The starting design was an antibody Fv set against a PTS EIIA type-2 domain-containing protein from Spirochaetota.

Target sequence: MNLRTVLTPETVELHLKGTTKEQIIDEMLEILIKAGKVTDKAAALECVLDRERKMSTGMKHGIAIPHGKTDTVSDLVACIGISDNPVDFDSLDQEPCRIFIMTLSPVNKTGPHLQFLAEVSLLFKSADKRQEILKTNDKAEVIRILTE

Starting design: VH: DVQLQESGPSLVKPSQTLSLTCSVTGDWDDSFDDSWIRKFPGNRLEYMGYVFLMVIKDYNPSLKSRISITRDTSKNQYYLDLNSVTTEDTATYYCANALLEYWGQGTLVTVSA VL: DIVLTQSPATLSVTPGNSVSLSCRASQSVDDELHWYQQKSHESPRLLIKYVSDSGSGIPSRFSGSGSGTDFTLSINSVETEDFGMYFCQQAYYTPMTFGGGTKLEIK

This is the structural model for those sequences.
């Protein structure tokens, strides 16, 4: 499953307002709720927060990947959020994050999740694409930058 | 190009922990895409598990809590730990990226008393 | 676990001829079916990903087809360097699994 089959402009938010890890995770789940991708917010929130407590998902270059494995979704769902302000996610490089990629995947369907993550890993390799995403005011452009 | 190379012991005693290192060179930058596969005598391949971006894990249930895949971010290395080995764990072990596009050369590990 | 059954177990062929290798899954794996070649004393090499997409640097004589549970690797005009083992692998469900392999050998 590739980026264009998982992401739509409705699953992209350009102006997250949260200032804490928990607030960001809550806002990201609201993206999925509003897009009709998640129906049980409480279960999804508990799943992602429990995972985050075990080990932070703040990576490098201002990117975090909060996620959960849950059978409350039948297939991989994902959203992208860009925050107005840097948020502390206990990242590997100790830098705050502004780019957030959330995924929820069924426990036993590993392929679509892994394929999606491999495709978004481009953001870790390209400073130009990260800067373009941070500058854009167009949700569809975020998807194009990742897929082109 | 990405190059992967396994290293570690070739002989391990039953009940011990098998520990292997994968060294990564080439165009491997911020991608943290770590997997292990093994090939048993008789040409049977088993996908042991992966850890993507150090945080997204999928271990073969047959290995349960015996397996751990970890990375040292200050070195281009990641590791396999397999606890409580038996002679049935004798195999050639390969490191690879999770999508199996790049494979190491493989290292034969024999579990014997 | 998803069982991948490869047939035939051994396929003898004269160089220049074309062959097809079969992989059948115990349940649908969607398009998450990949093919690998392993020659003696070498590590596996990705040939075909996602049923039909060529791996990096793979000769055009290798092609894949199929869907769901039934998949085929085709080798058009087999060359002497093609002899060895061929494995299919499903990546849709955990654990990811491999078929038992088909040995391609000279007739």
């Amino acid at each position: 499953m590739n980026l264009r089959t998982v992401l739509t402009p409705e699953t992209v938010e350009l102006h997250l307002k949260g200032t804490t890890k928990e607030q960001i995770i809550d806002e990201m789940l609201e993206i999925l709720i509003k897009a009709g991708k998640v129906t049980d917010k409480a279960a999804a929130l508990e799943c992602v927060l429990d995972r985050e407590r075990k080990m932070s998902t703040g990576m490098k270059h201002g990117i975090a990947i909060p996620h959960g494995k849950t059978d409350t979704v039948s297939d991989l769902v994902a959203c992208i959020g860009i925050s107005d302000n840097p948020v502390d996610f206990d990242s590997l490089d100790q830098e705050p994050c502004r780019i957030f990629i959330m995924t929820l995947s069924p426990v036993n369907k590993t392929g679509p999740h892994l394929q999606f993550l491999a495709e978004v890993s481009l953001l870790f390799k390209s400073a130009d694409k990260r800067q373009e995403i941070l500058k854009t005011n167009d949700k569809a452009e975020v998807i194009r930058i990742l897929t082109e | 190009d990405v190059q992967l190379q396994e290293s570690g012991p070739s002989l391990v005693k039953p009940s011990q922990t098998l520990s292997l290192t994968c060294s990564v060179t080439g165009d491997w930058d911020d991608s943290f895409d770590d997997s292990w596969i093994r090939k048993f005598p008789g040409n049977r391949l088993e996908y042991m598990g992966y850890v993507f971006l150090m945080v997204i894990k999928d271990y073969n249930p047959s290995l349960k809590s015996r397996i751990s895949i970890t990375r040292d971010t200050s070195k281009n290395q990641y590791y396999l730990d397999l606890n409580s080995v038996t002679t049935e764990d004798t195999a050639t072990y390969y490191c690879a990226n999770a999508l199996l596009e790049y494979w190491g050369q493989g290292t034969l590990v024999t579990v014997s008393a | 676990d998803i069982v991948l059954t490869q047939s035939p177990a051994t396929l003898s062929v004269t160089p220049g001829n074309s062959v097809s290798l079969s992989c059948r899954a115990s349940q649908s794996v969607d398009d998450e079916l990949h093919w690998y070649q392993q020659k003696s004393h070498e590590s596996p090499r990705l040939l075909i990903k996602y049923v039909s997409d060529s791996g990096s640097g793979i000769p055009s004589r290798f092609s894949g087809s199929g869907s769901g549970t039934d998949f085929t690797l085709s080798i058009n005009s087999v060359e002497t360097e093609d002899f060895g083992m061929y494995f299919c692998q499903q990546a849709y469900y955990t654990p990811m699994t491999f078929g038992g392999g088909t040995k391609l050998e000279i007739k």

With each chain numbered sequentially, heavy-chain CDR-H2 laid F52, L53, V55 and I56 across a largely hydrophobic surface that included target M59, I65, L114, L117 and F124. Light-chain CDR-L3 made backbone hydrogen bonds along target N108 to G111, where a loop enters a helix. All structures and binding changes described here came from computation, not measurement.

In the first trial, heavy-chain D30→E / light-chain Y92→L was predicted to strengthen binding. In CDR-H1, the longer E30 traded a salt bridge with target K60 for nonpolar contact with that lysine and a hydrogen bond to H61. In CDR-L3, L92 kept the tyrosine's contacts with target K109 and P112 and its backbone bonds to T110 and G111, suggesting that a ring was unnecessary. Neither edit was tested alone, and both entered the running best.

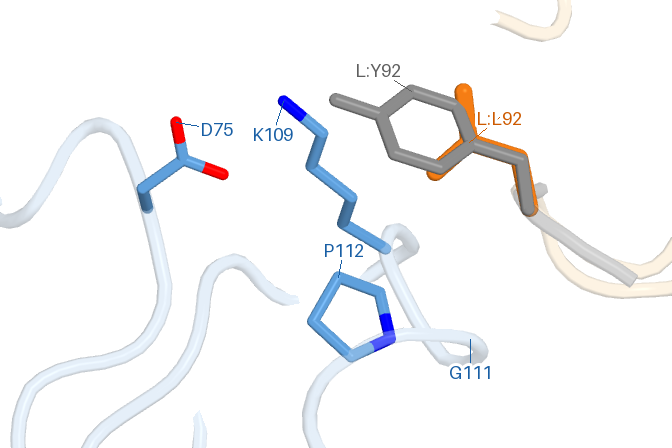
Light-chain Y92→L beside target K109, G111 and P112, with the old side chain gray, the new one orange and target residues blue. In every panel, a dashed line is a polar contact in that particular model; the text counts only contacts that most of the models share.

Light-chain Y50→S / Y93→Q ranked worse than the running best. In CDR-L2, Y50 had only grazed target Q115, and serine merely brushed M1. In CDR-L3, Y93 had rested against target N108 and K109, whereas glutamine kept just a faint contact with N108. Losing aromatic surface may have loosened the fit, and the pair was dropped.

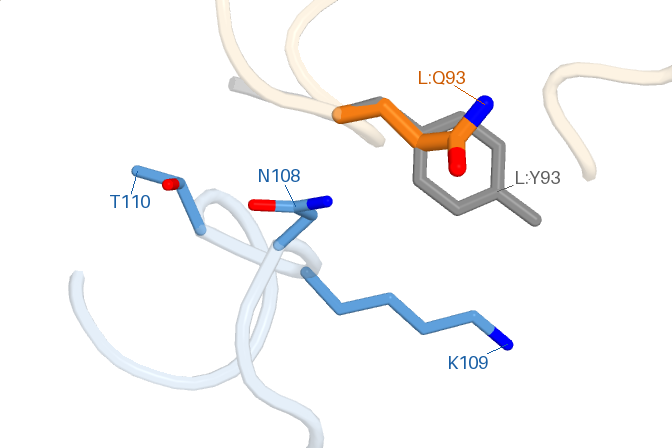
Light-chain Y93→Q near target N108, K109 and T110.

With light-chain E32→Y / M96→F, predicted affinity rose. In CDR-L1, E32 had touched only target G111. Tyrosine covered G111 and P112 and hydrogen-bonded to Q115 and the backbone of M1. In CDR-L3, F96 exchanged methionine's contact with target T110 for G111 and L114. Glycine leaves room for a ring to approach the backbone, which may explain why this helix end suited aromatics. Both edits were carried forward.

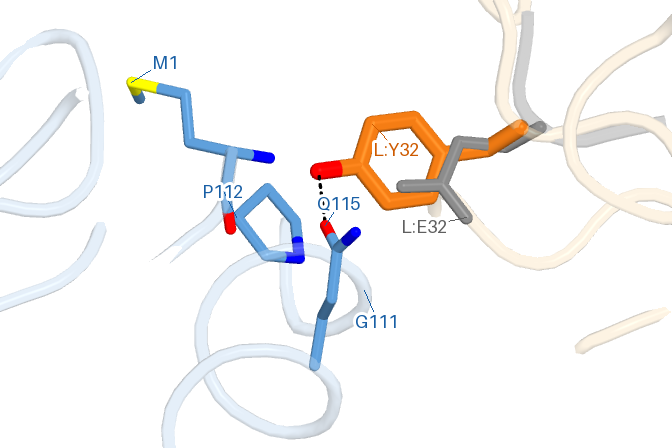
Light-chain E32→Y with target M1, G111, P112 and Q115.

The modelled interaction got weaker with heavy-chain Y50→I / light-chain Y93→D. Isoleucine preserved the CDR-H2 contact with target L114, but aspartate gave up K109 and only skimmed N108, T110 and G111. The binder shifted, and heavy-chain D29 and A98 lost their links to target K125 and L114, respectively. Either smaller side chain could have unsettled the pose, and neither was kept.

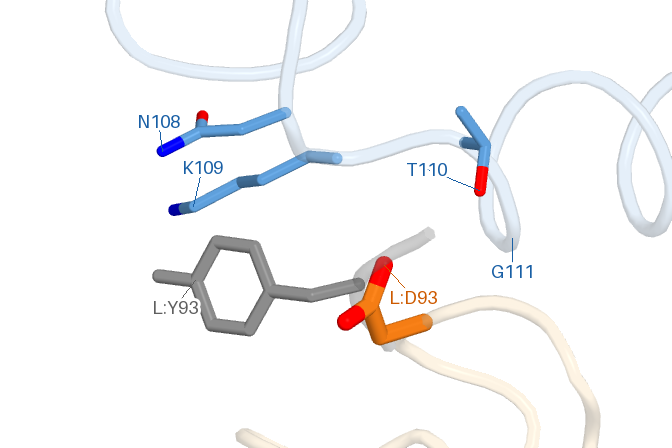
Light-chain Y93→D near target N108, K109, T110 and G111.

Heavy-chain D29→L / light-chain T94→D left predicted affinity about level. Leucine forfeited the CDR-H1 salt bridge with target K125 and found no stable partner. In CDR-L3, D94 retained threonine's backbone bond to target N108 and its hydrogen bond to T110, and nestled against both. The bridge was either worth little or compensated for, and the running best stood.

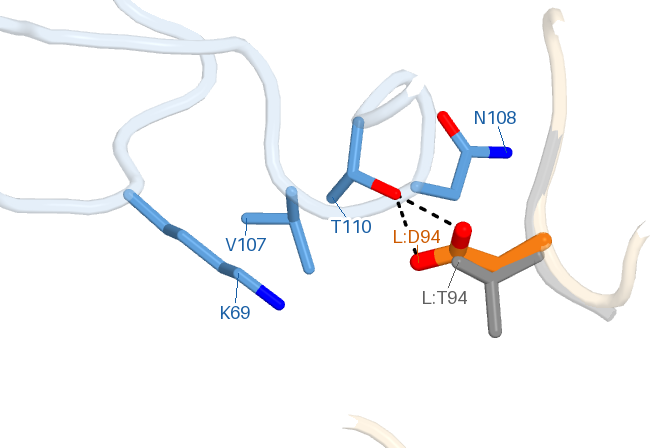
Light-chain T94→D among target K69, V107, N108 and T110.

Heavy-chain L53→Y / light-chain Y32→T ranked about the same as the running best and was set aside. Y53 lay against target M59 and F124, as leucine had. T32 lost all the tyrosine's steady contacts, while light-chain Y50 picked up a hydrogen bond to target Q115. That bond may have softened the loss, but the contacts did not fully explain the tolerance.

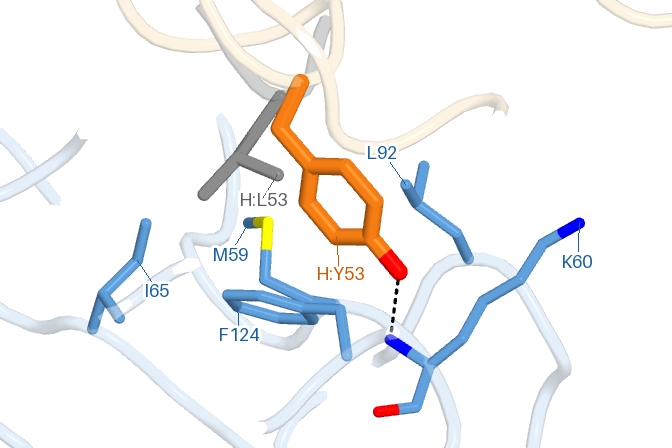
Heavy-chain L53→Y with target M59, K60, I65, L92 and F124.

Predicted binding held steady with heavy-chain D29→T / light-chain F96→W, and neither edit was adopted. The salt bridge to target K125 disappeared again. Tryptophan stayed against target L114 and replaced the G111 contact with a hydrogen bond to T110, while light-chain T94 lost its own bond to T110. The larger ring apparently fitted but mostly redistributed the interactions.

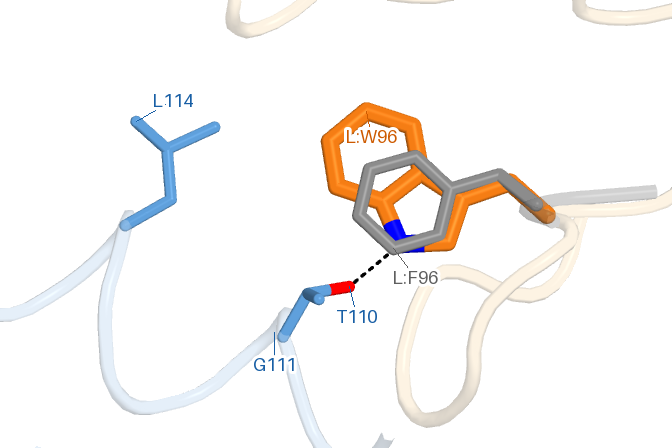
Light-chain F96→W beside target T110, G111 and L114.

Heavy-chain L53→M / light-chain Y93→Q made no clear difference to the ranking and was not retained. Flexible methionine kept target M59 and F124 and also reached K60. Glutamine leaned on target N108 in place of K109. Its tolerance here suggested that the earlier setback with Q93 owed something to light-chain S50, although the running best had since changed.

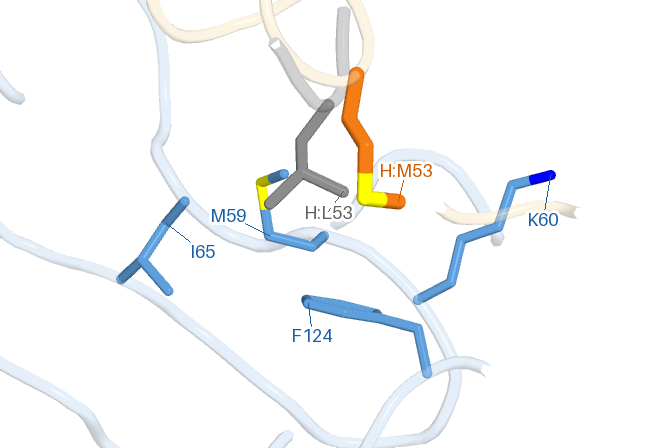
Heavy-chain L53→M with target M59, K60, I65 and F124.

The modelled interaction was essentially unchanged by heavy-chain L53→V / light-chain Y93→W. The shorter valine held target M59 but no longer reached F124, and tryptophan took over the tyrosine's contact with K109. Both positions seemed to accept hydrophobic side chains of differing size, and the running best remained.

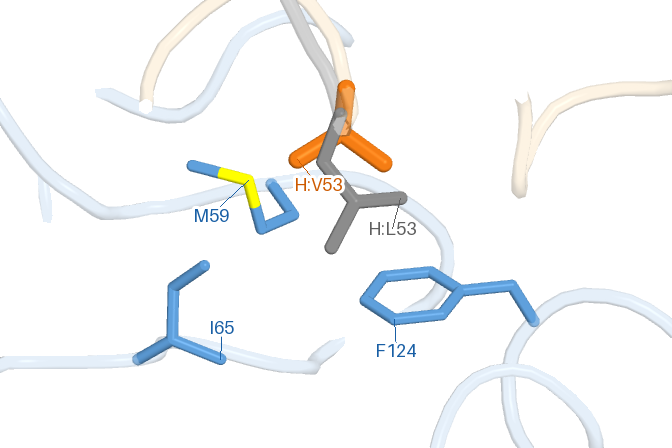
Heavy-chain L53→V near target M59, I65 and F124.

Light-chain L92→N / Y93→A was predicted to weaken binding greatly. Asparagine lost leucine's hold on target K109 and the backbone bonds to T110 and G111, remaining only loosely near G111 and P112. Alanine lost K109 too. The binder moved, breaking the bond from light-chain Y32 to target M1 and the bridge from heavy-chain D29 to target K125. Together, the two original side chains probably helped keep the CDR-L3 backbone in register. The edits were discarded.

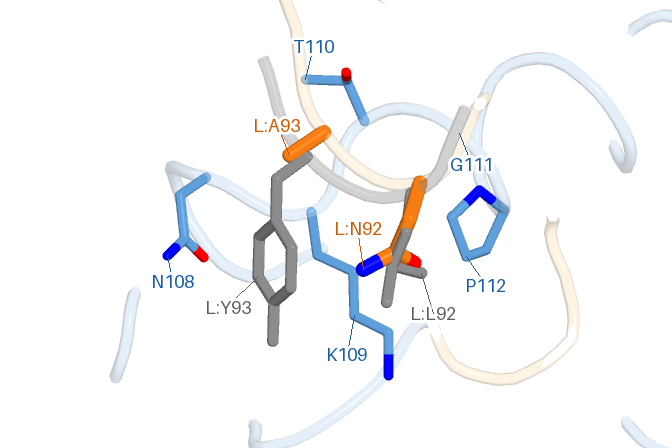
Light-chain L92→N / Y93→A along target N108 to P112.

For heavy-chain S31→G / light-chain Y50→F, predicted affinity scarcely moved. Glycine gave up only fleeting CDR-H1 contacts with target S121, F124 and K125. Phenylalanine kept target Q115 and added M1, while light-chain Y32 lost its hydrogen bonds to both. The hydroxyl at light-chain position 50 appeared dispensable, but the pair was not carried forward.

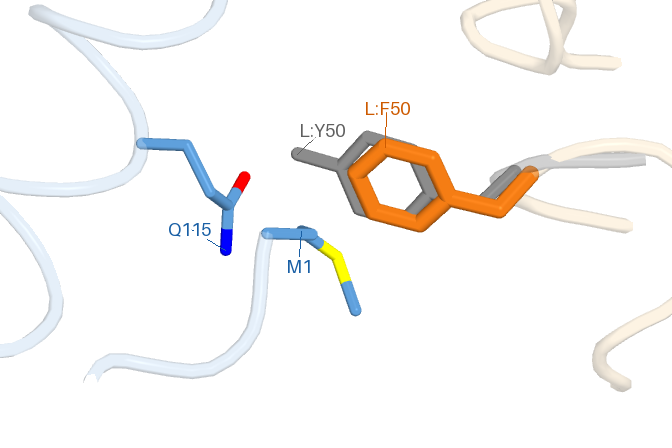
Light-chain Y50→F beside target M1 and Q115.

Predicted affinity fell with heavy-chain M54→T / light-chain Y32→E, so the running best stayed. In CDR-H2, methionine had rested on target L92, which the shorter threonine hardly reached. Glutamate still hydrogen-bonded to target Q115 but lost M1, G111 and P112. Since T32 had been tolerated without those contacts, the cost may have come from the negative charge, the shortened heavy-chain residue or both.

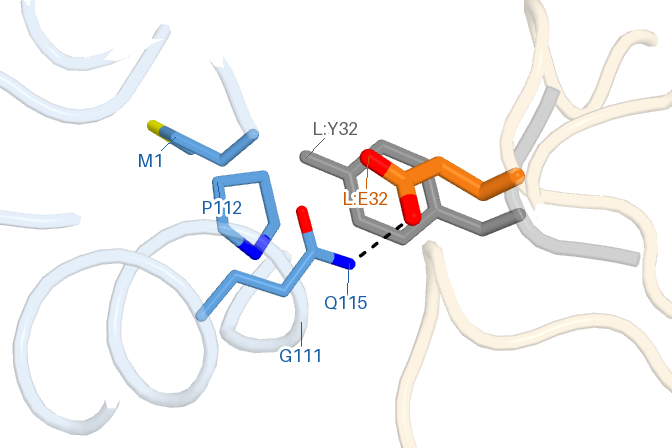
Light-chain Y32→E with target M1, G111, P112 and Q115.

Heavy-chain D29→A / light-chain T94→I ranked level with the running best and was left out. Alanine had no lasting contact in place of the bridge to target K125. Isoleucine could not reproduce threonine's hydrogen bond to target T110, but it lay against N108 and kept the backbone bond there. Position 94 seemed to contribute chiefly through its main chain.

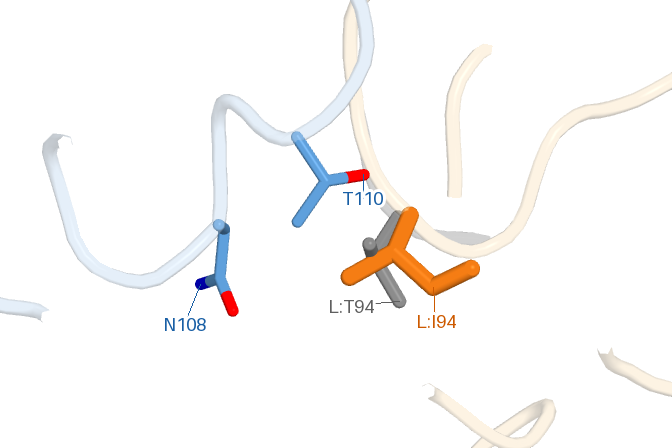
Light-chain T94→I beside target N108 and T110.

Heavy-chain D29→Y / light-chain L92→D was predicted neither to strengthen nor to weaken binding appreciably, and was not kept. Y29 lost target K125. D92 gave up target P112 but formed a salt bridge with K109 and, unlike N92, preserved the backbone bonds to T110 and G111. Light-chain D30 also paired with target K109, though it came close to the like-charged D75. With Y93 still present, charge pairing may have replaced leucine's nonpolar contribution.

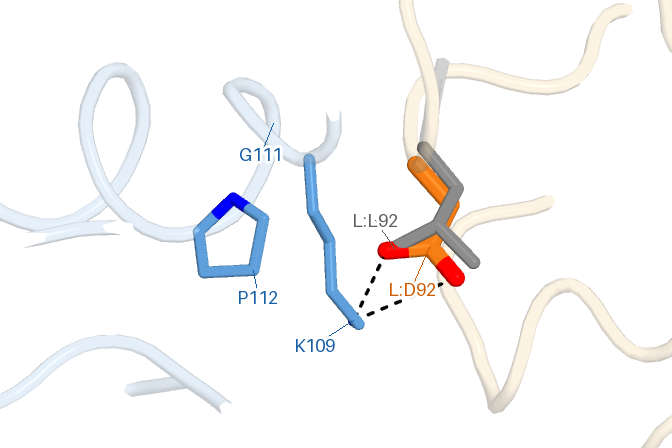
Light-chain L92→D with target K109, G111 and P112.

The best design overall came from the third trial and carried heavy-chain D30→E with light-chain E32→Y / Y92→L / M96→F. It ranked far better than the start, and its interface was predicted with confidence.

Final design: VH: DVQLQESGPSLVKPSQTLSLTCSVTGDWDESFDDSWIRKFPGNRLEYMGYVFLMVIKDYNPSLKSRISITRDTSKNQYYLDLNSVTTEDTATYYCANALLEYWGQGTLVTVSA VL: DIVLTQSPATLSVTPGNSVSLSCRASQSVDDYLHWYQQKSHESPRLLIKYVSDSGSGIPSRFSGSGSGTDFTLSINSVETEDFGMYFCQQALYTPFTFGGGTKLEIK

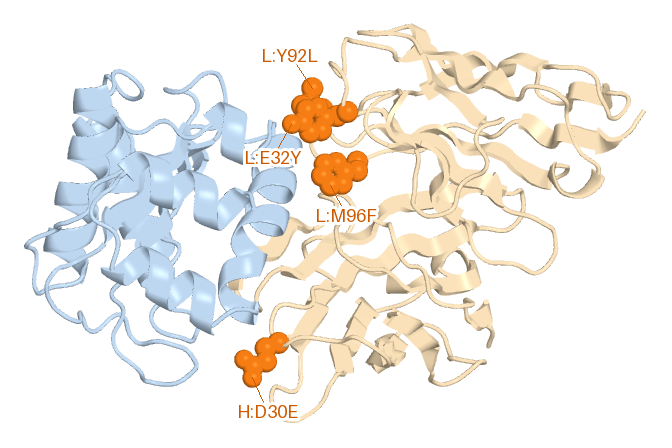
The whole final complex, with the target pale blue, the binder pale orange and side chains differing from the start as orange spheres.

The predictions favored a binder that held its CDR-L3 backbone against target N108 to G111 through light-chain positions 92 and 94. Position 92 accepted leucine or aspartate next to target K109, position 93 suited an aromatic ring, and position 94 was permissive. Around target G111, P112 and L114, the favored combination was light-chain Y32 and F96, although T32 and W96 were tolerated. On the heavy chain, hydrophobic residues at positions 52 to 56 covered target M59, I65, L92, L114 and L117, with latitude in size at 53. Heavy-chain E30 reached target H61, but neither that bond nor the salt bridge from D29 appeared essential.

Above all, the predictions argued against combining asparagine and alanine at light-chain positions 92 and 93. They also disfavored pairs that shrank heavy-chain Y50, heavy-chain M54 or light-chain Y50, or that put an acid at light-chain position 32 or 93, though none of these edits was tested alone.